Mutating a nanobody against bacterial ribosomal protein uS10

The starting design is a nanobody that sits against the bacterial small ribosomal subunit protein uS10, mainly through its third complementarity-determining loop, CDR3. The structures and binding effects described here may be plausible, but all are computed rather than measured.

Target sequence: MSQKIRIKLKSYDHMLLDKSAEKIVKAVKATGAMVCGPIPLPTHKRIFTVNRSTFVNKKSREQFELSSYKRLIDIYNASKQTVDALTKLEVSSGVEINVKL

Starting design: QVQLQESGGGLVQAGGSLKLSCTASGLEVRLYSMGWFRQIARKKREFVASIYRSDGSTNYLDSVKGRFIISRDDAKNTLYLQMNSLKPEDTAVYYCAATRLNVDMEYQELLAYWGQGTQVTVSS

Backbone model:
């Protein structure tokens, strides 16, 4: 039973994420499956505050933002060829690929 | 070109120990979720143990918990399976497998790379 495959992509680099999403969509469509997405999911932000004592203003603080970007891809009518393509697709190591059946 | 090569199999008496190795080329083991599987003749390949790339968490088949330990050495690019207190029922061909996907390792069709297997035989 392989009719629907849900893929969640996660990366701290939105350019890598979108490039990887495009690769996945192209590979899946080439096998004849239907694709919905890539759909952007809410960005998860982490904010870090660092106190800096090297500046003239000793109370100066800097904030750094680390954003986790996510995309959702749903695949319908997936075949064995679709699964084979997904498992062997070369995607940047900076992108996490979570697969649910 | 990704290759996984198992070694360390052999004949051992019940109660003995054996350490399997799976050396990878063409991939870095630290970036992959990896697992061990075993197959007794004419039966479906059975999940044995896994280690996930994301957090290094491990999972084991219930019948091997406490006896088998999966580990990896990133510097040697090698996955290990330490098998202790071996029983005749552990006799099988053992395979290592790898995937970039964060997926339940019981879905074997989602595992991109497989080794050729190493025979483990446990005698009474």
């Amino acid at each position: 039973m392989s009719q629907k495959i849900r893929i969640k992509l996660k990366s701290y680099d939105h350019m890598l994420l979108d490039k990887s999403a495009e690769k996945i969509v192209k590979a899946v469509k080439a096998t004849g499956a239907m694709v919905c997405g890539p759909i952007p999911l809410p960005t998860h932000k982490r904010i870090f505050t660092v106190n800096r004592s090297t500046f003239v203003n000793k109370k100066s603080r800097e904030q750094f933002e680390l954003s986790s970007y996510k995309r959702l891809i749903d695949i319908y009518n997936a075949s064995k060829q679709t699964v084979d393509a997904l498992t062997k697709l070369e995607v940047s190591s900076g992108v996490e690929i979570n697969v649910k059946l | 070109q990704v290759q996984l090569q198992e070694s360390g199999g052999g004949l051992v008496q019940a109660g003995g120990s054996l350490k399997l190795s799976c050396t990878a080329s063409g991939l870095e083991v630290r970036l992959y979720s990896m697992g061990w599987f075993r197959q007794i003749a004419r039966k479906k390949r059975e999940f044995v143990a896994s280690i996930y790339r994301s957090d290094g968490s491990t999972n084991y088949l219930d019948s091997v918990k406490g006896r088998f330990i999966i580990s990896r050495d990133d510097a040697k690019n090698t996955l290990y399976l330490q098998m202790n207190s071996l029983k005749p029922e552990d006799t099988a061909v053992y395979y290592c497998a790898a995937t970039r996907l964060n997926v339940d390792m019981e879905y074997q069709e989602l595992l991109a790379y497989w080794g050729q297997g190493t025979q483990v035989t446990v005698s009474s």

Numbering is sequential along each chain, not by an antibody scheme. Binder Asn102 pairs its backbone with the target strand at Ile97 and Val99, and its neighbours Leu101 and Val103 rest on that strand. Further along CDR3, Leu110 and Ala112 meet a target helix at Thr87, while binder Arg100 and Leu31 reach the target loop around Ser92. The target has a Leu101 of its own, touched by binder Tyr107 and Leu110.

Every mutation is in the binder, and each trial is compared with the parent sequence, the best design so far.

Trial 1. What does L110I + L111I do, given that Leu110 lies against target Thr87 and Leu101, and Leu111 grazes Thr87? Result: It scores below the parent sequence. The variant cannot be placed reliably, so its contacts are unknown. Isoleucine is as large as leucine but branches nearer the backbone, suggesting that shape matters.

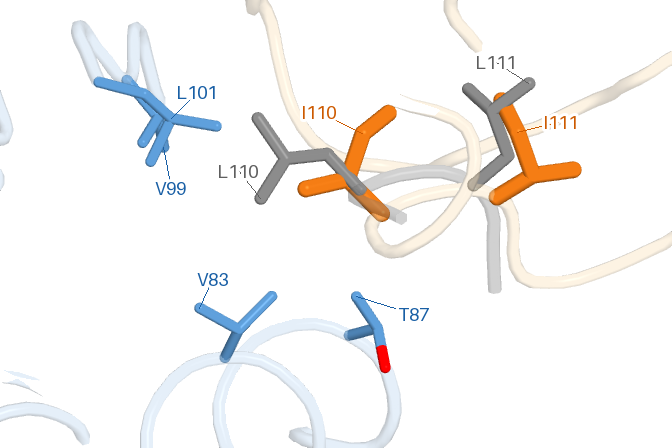
L110I + L111I, with old side chains gray, new ones orange, and target Val83, Thr87, Val99 and Leu101 blue. Each close-up shows one of several predicted models, with close polar atoms joined by dashes; the description keeps to bonds found in a majority of the models.

Trial 2. Arg100 hydrogen-bonds to the backbone of target Val91 and Ser92, while Glu109 brushes target Val83 and Thr87. How does R100S + E109L fare? Result: The pair is predicted to weaken binding. No dependable pose emerges, but serine is probably too short to replace arginine's bonds.

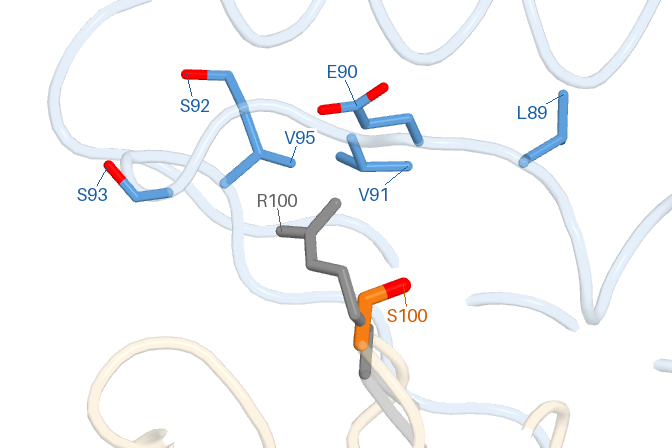
R100S beside target Val91, Ser92 and Ser93.

Trial 3. What about N102Y + V103R + L110R? Asn102 hydrogen-bonds to target Glu96 and Asn98, Val103 touches target Val99, and Leu110 meets target Thr87 and Leu101. Result: The complex is predicted to be destabilized, and its geometry is uncertain. Bringing charged arginines to largely nonpolar contacts may be costly.

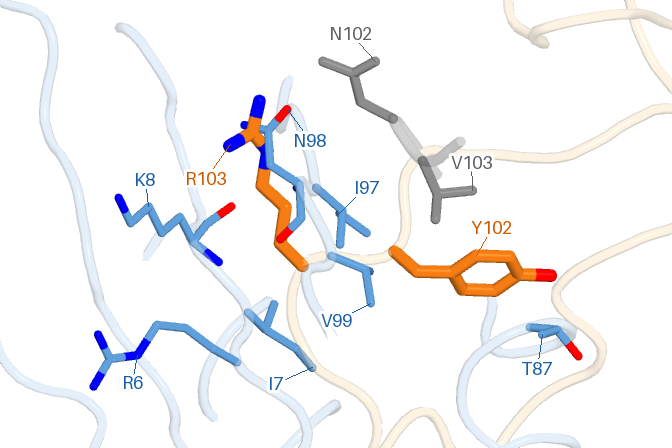
N102Y + V103R overlaid on the parent's pose, near target Ile97, Asn98 and Val99.

Trial 4. How does R100I + V103Y compare, changing the arginine bonded to the target loop and the valine on target Val99? Result: It scores below the parent sequence, without a trustworthy placement. One possible cause is that isoleucine's side chain cannot donate hydrogen bonds.

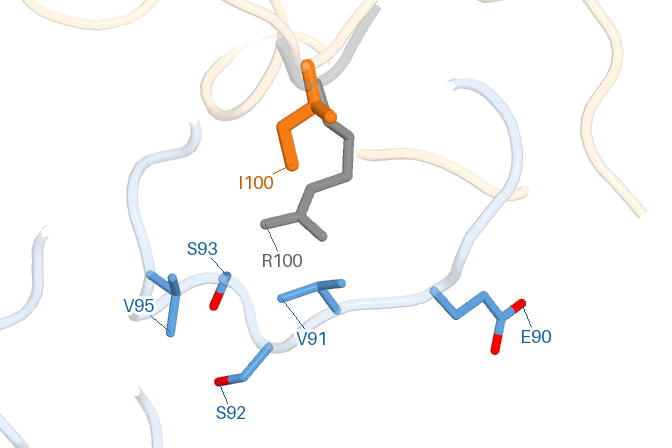
R100I overlaid on the parent's pose, near target Val91, Ser92 and Val95.

Trial 5. Tyr107 and Leu110 share target Leu101, and Glu109 skims the helix. What follows from Y107D + E109M + L110H? Result: Binding is predicted to weaken. The new contacts are unresolved, though aspartate and histidine may cover a leucine less well than the residues they replace.

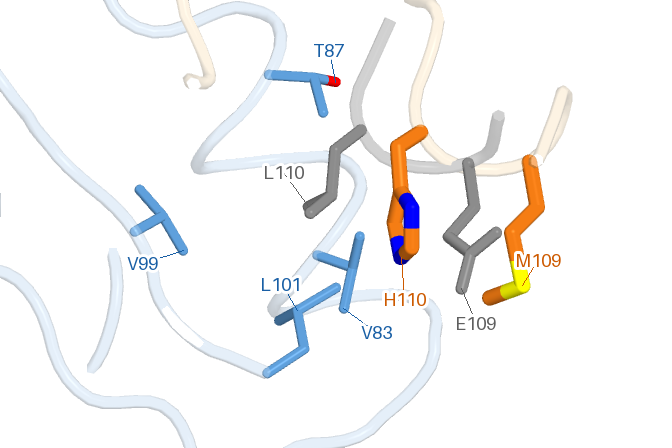
E109M + L110H with target Val83, Thr87, Val99 and Leu101.

Trial 6. Leu31, Val103 and Ala112 touch target Ser93, Val99 and Thr87, respectively. Where does L31R + V103W + A112L land? Result: It scores below the parent sequence and has no clear pose. Every replacement is larger, so crowding is a reasonable guess.

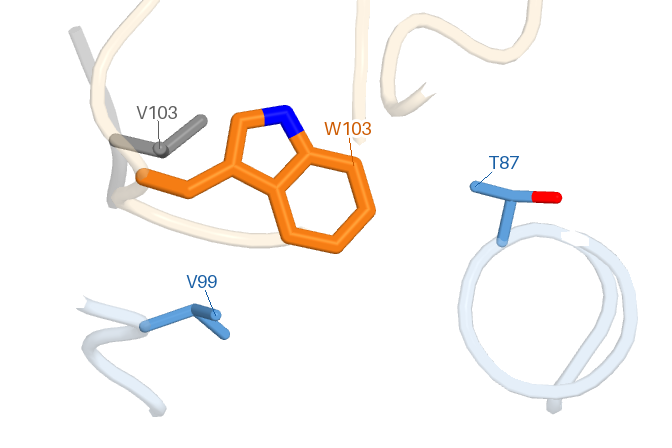
V103W beside target Thr87 and Val99.

Trial 7. What happens with L101G + N102L + L110F? Binder Leu101 covers target Ile97 and Val99, Asn102 bonds along that strand, and Leu110 meets target Thr87 and Leu101. Result: These mutations are predicted to destabilize the complex, leaving its arrangement in doubt. Glycine removes a hydrophobic side chain and leucine at 102 a polar one, which could mask any effect of Phe110.

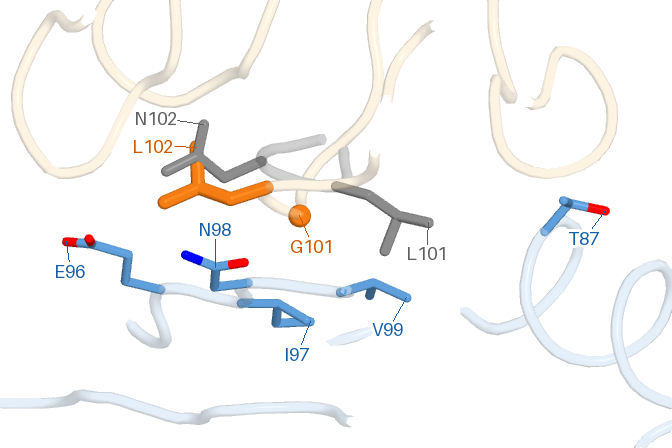
L101G + N102L along target Glu96, Ile97, Asn98 and Val99.

Trial 8. Asn102 bonds to target Glu96 and Asn98, and Ala112 rests on target Thr87. What does N102D + A112P bring? Result: It is predicted to weaken binding. No reliable structure shows why; aspartate might repel Glu96, and proline's effect cannot be separated out.

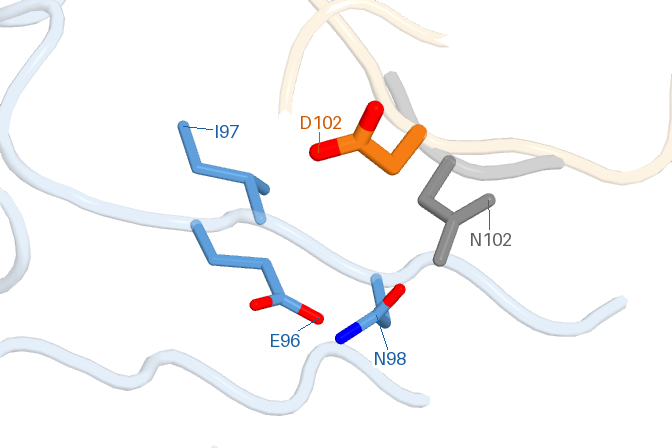
N102D with target Glu96, Ile97 and Asn98.

Trial 9. What is the effect of Y107L + E109T, where the tyrosine leans on target Leu101 and the glutamate hardly reaches the helix? Result: The variant scores below the parent sequence. Its placement is uncertain, but leucine may not replace the broad face of the aromatic ring.

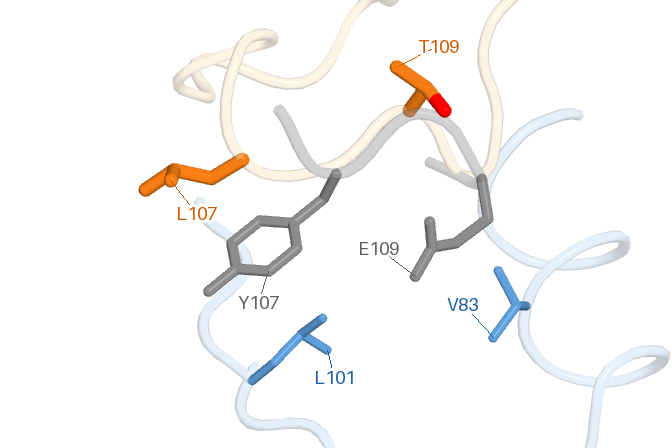
Y107L + E109T overlaid on the parent's pose, near target Val83 and Leu101.

Trial 10. Asn102, Tyr107 and Ala112 contact the target's strand, Leu101 and Thr87, respectively. How does N102V + Y107D + A112N turn out? Result: Destabilization is predicted, and no contacts can be assigned. Losing either the amide at 102 or the ring at 107 could contribute.

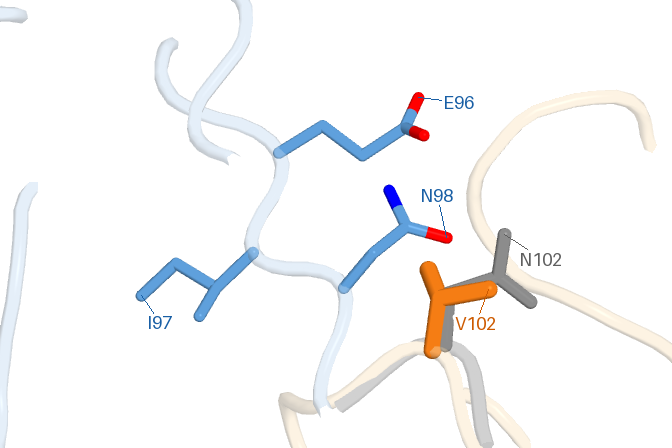
N102V beside target Glu96, Ile97 and Asn98.

Trial 11. What comes of R100K + N102Y + Y107W, at positions that bond to the target loop, pair with its strand and touch its Leu101? Result: The combination scores below the parent sequence, with no convincing pose. Keeping the charge at 100 and a ring at 107 is apparently insufficient when Asn102 also changes.

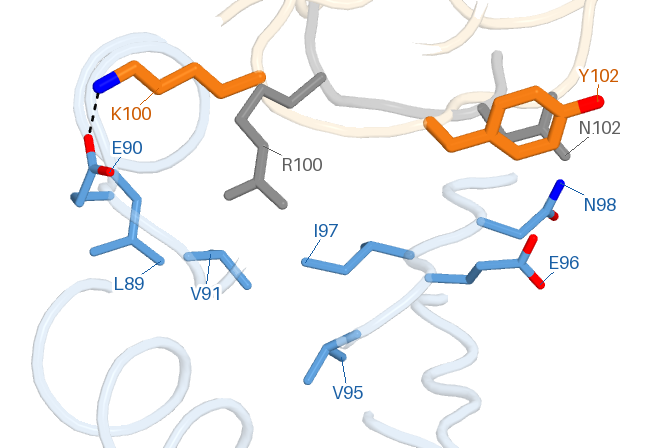
R100K + N102Y near target Val91, Val95, Glu96 and Asn98.

Trial 12. Asn102 pairs with the target strand, Tyr107 covers target Leu101, and Glu109 lies at the helix's edge. What about N102G + Y107H + E109F? Result: Binding is predicted to weaken, and the pose is undetermined. Glycine can still form backbone bonds, but it lacks the side-chain amide and may loosen CDR3.

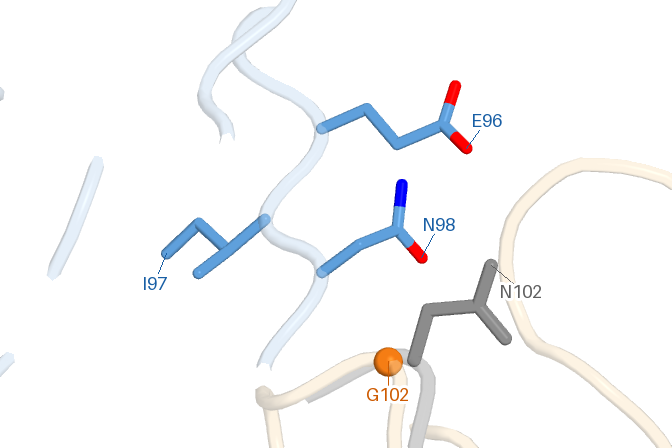
N102G opposite target Glu96, Ile97 and Asn98.

Trial 13. What does L101Y + N102Y do to the binder segment lying along target Ile97 to Val99? Result: It is predicted to destabilize the complex. Without a reliable pose, the cause stays open: Tyr101 might bury an unpaired hydroxyl, or Tyr102 might forfeit asparagine's side-chain bonds.

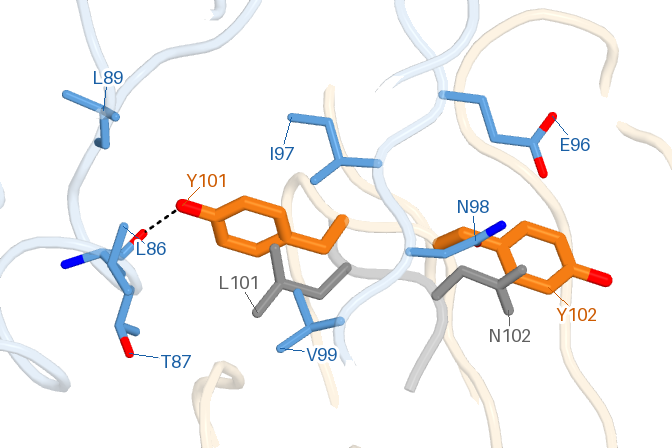
L101Y + N102Y with target Leu86, Thr87, Ile97, Asn98 and Val99.

Trial 14. Arg100 bonds to the target loop, while binder Leu101 and Val103 share target Val99. How does R100L + L101I + V103M perform? Result: It scores below the parent sequence, and its contacts are unclear. Positions 101 and 103 stay hydrophobic, so suspicion falls on the lost arginine, although altered shapes could also matter.

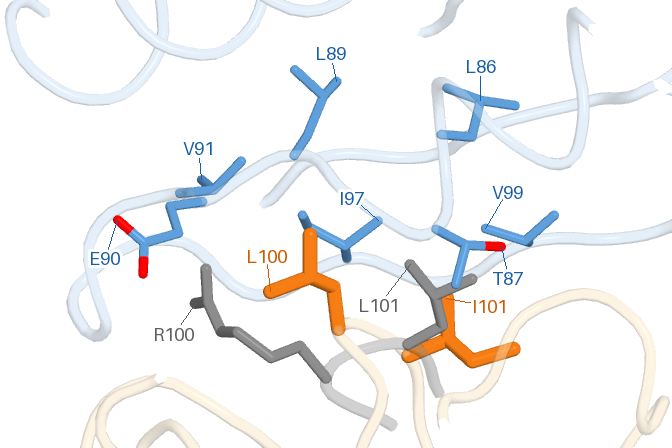
R100L + L101I near target Leu86, Val91, Ile97 and Val99.

Trial 15. Ala112 sits on target Thr87, which Leu111 only brushes. What happens with L111R + A112L? Result: The mutations are predicted to weaken binding. The model settles on no firm placement; perhaps the longer side chains fit poorly beside the helix.

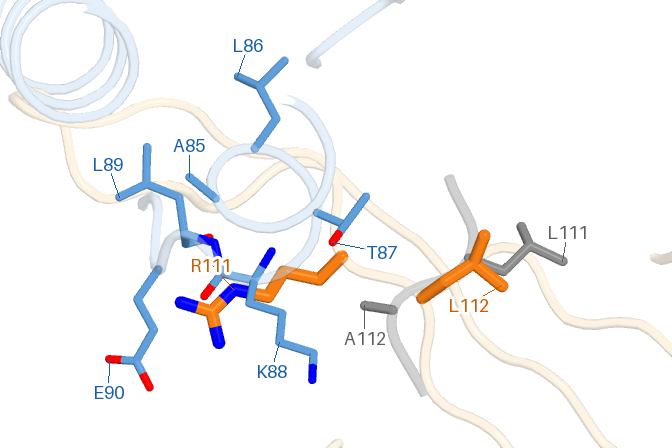
L111R + A112L overlaid on the parent's pose, near target Leu86, Thr87 and Lys88.

Trial 16. Where does L31Y + L101M + L111Q stand? These leucines touch target Ser93, cover target Ile97 and Val99, and graze target Thr87, respectively. Result: It scores below the parent sequence, which remains the starting design. No dependable contacts are available to explain the loss.

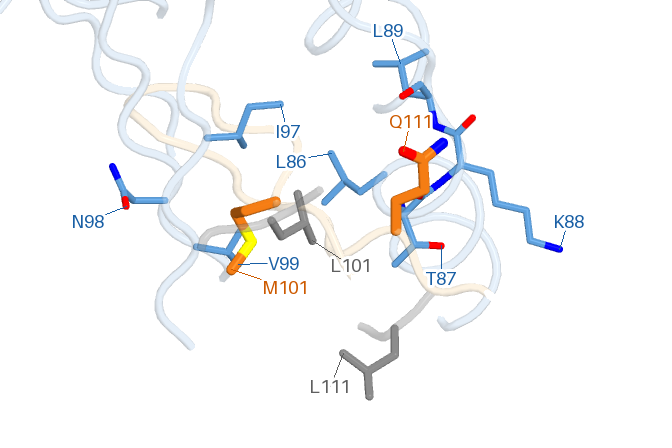
L101M + L111Q overlaid on the parent's pose, near target Thr87, Ile97 and Val99.

Trial 17. Where does L31Y + L101F stand, replacing the leucine on target Ser93 and the one on target Ile97 and Val99? Result: It scores above the parent sequence, and both mutations are carried forward. Phe101 keeps Ile97 and Val99 and also reaches target Leu86 and Thr87, while Tyr31 makes no consistent contact. The nonpolar ring probably helps by bridging strand and helix, though neither mutation is tested alone.

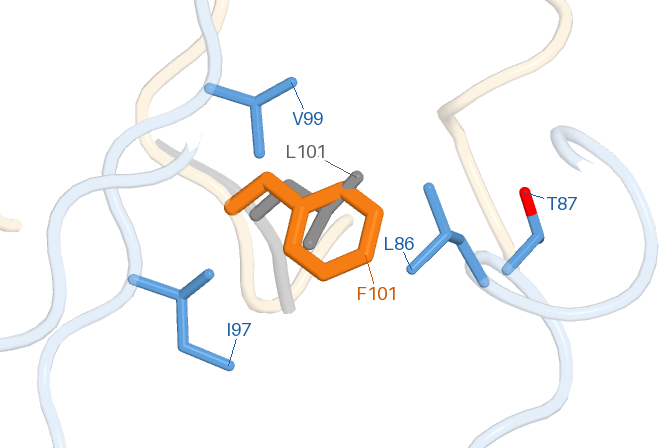
L101F with target Leu86, Thr87, Ile97 and Val99.

Trial 18. In this parent sequence, Arg53 of CDR2 bonds to the backbone of target Ser93, Leu110 touches target Val83 and Leu101, and Ala112 skims target Thr87. What does R53S + L110W + A112P do? Result: It scores far above the parent sequence, and all three mutations are kept. Trp110 spreads across target Ile5, Val83, Leu86, Thr87, Val99 and Leu101, Pro112 rests on Thr87, and Ser53 has no lasting contact. Elsewhere, Asn102 loses its bond to target Glu96 and gains one to the Ile97 backbone, and Val103 reaches target Leu101. Tryptophan's broad ring plausibly fills a hydrophobic patch, and proline may stiffen the loop, but their separate contributions are unknown.

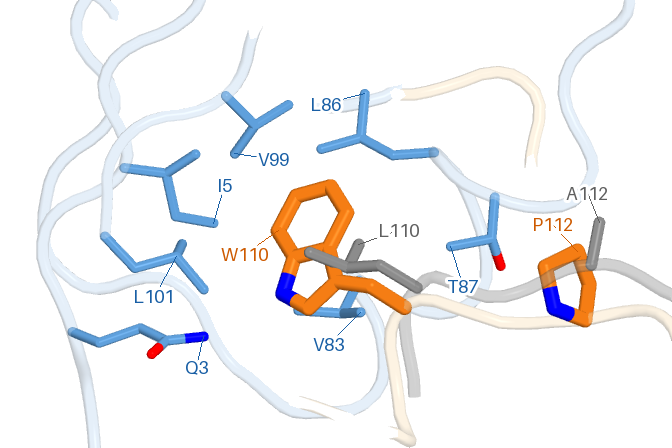
L110W + A112P with target Ile5, Val83, Leu86, Thr87, Val99 and Leu101.

The best design overall comes from trial 18 and carries L31Y + R53S + L101F + L110W + A112P. It scores far above the starting design, with a confidently predicted interface.

Final design: QVQLQESGGGLVQAGGSLKLSCTASGLEVRYYSMGWFRQIARKKREFVASIYSSDGSTNYLDSVKGRFIISRDDAKNTLYLQMNSLKPEDTAVYYCAATRFNVDMEYQEWLPYWGQGTQVTVSS

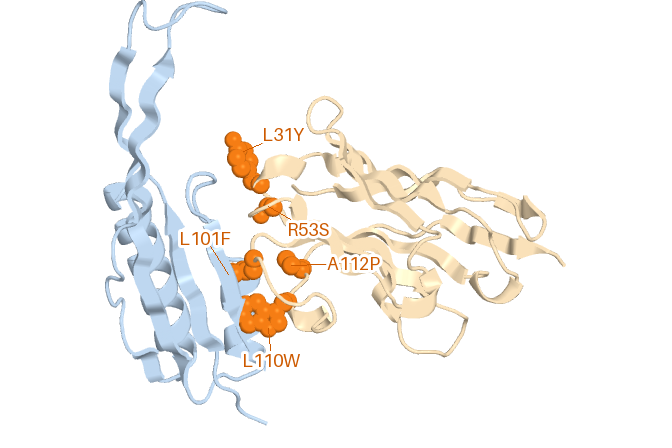
The final complex, with the target pale blue, the binder pale orange and side chains that differ from the start as orange spheres.

What, then, does this target want? The predictions favor large hydrophobic rings between its helix and strand, supplied by binder Phe101 and Trp110. Around them, Val103 and Tyr107 cover target Leu101, and a compact Pro112 meets target Thr87. At the rim, Tyr31 touches target Ser93 in the final model, and binder Ser54 touches target Glu96.

They also favor keeping the polar anchors. Arg100 now bonds to the backbone of target Ser92 and Val95, while Asn102 pairs with the strand and bonds to target Asn98. Every variant replacing either scores lower, as do those placing a charge at 103, 107 or 110. Because mutations always come in groups, these are inferences: L31Y and A112P each appear in both a losing and a winning design. On balance, the predictions favor aromatic bulk at binder positions 101 and 110, with arginine at 100, asparagine at 102 and a small nonpolar residue at 103, and no new charge against the hydrophobic patch.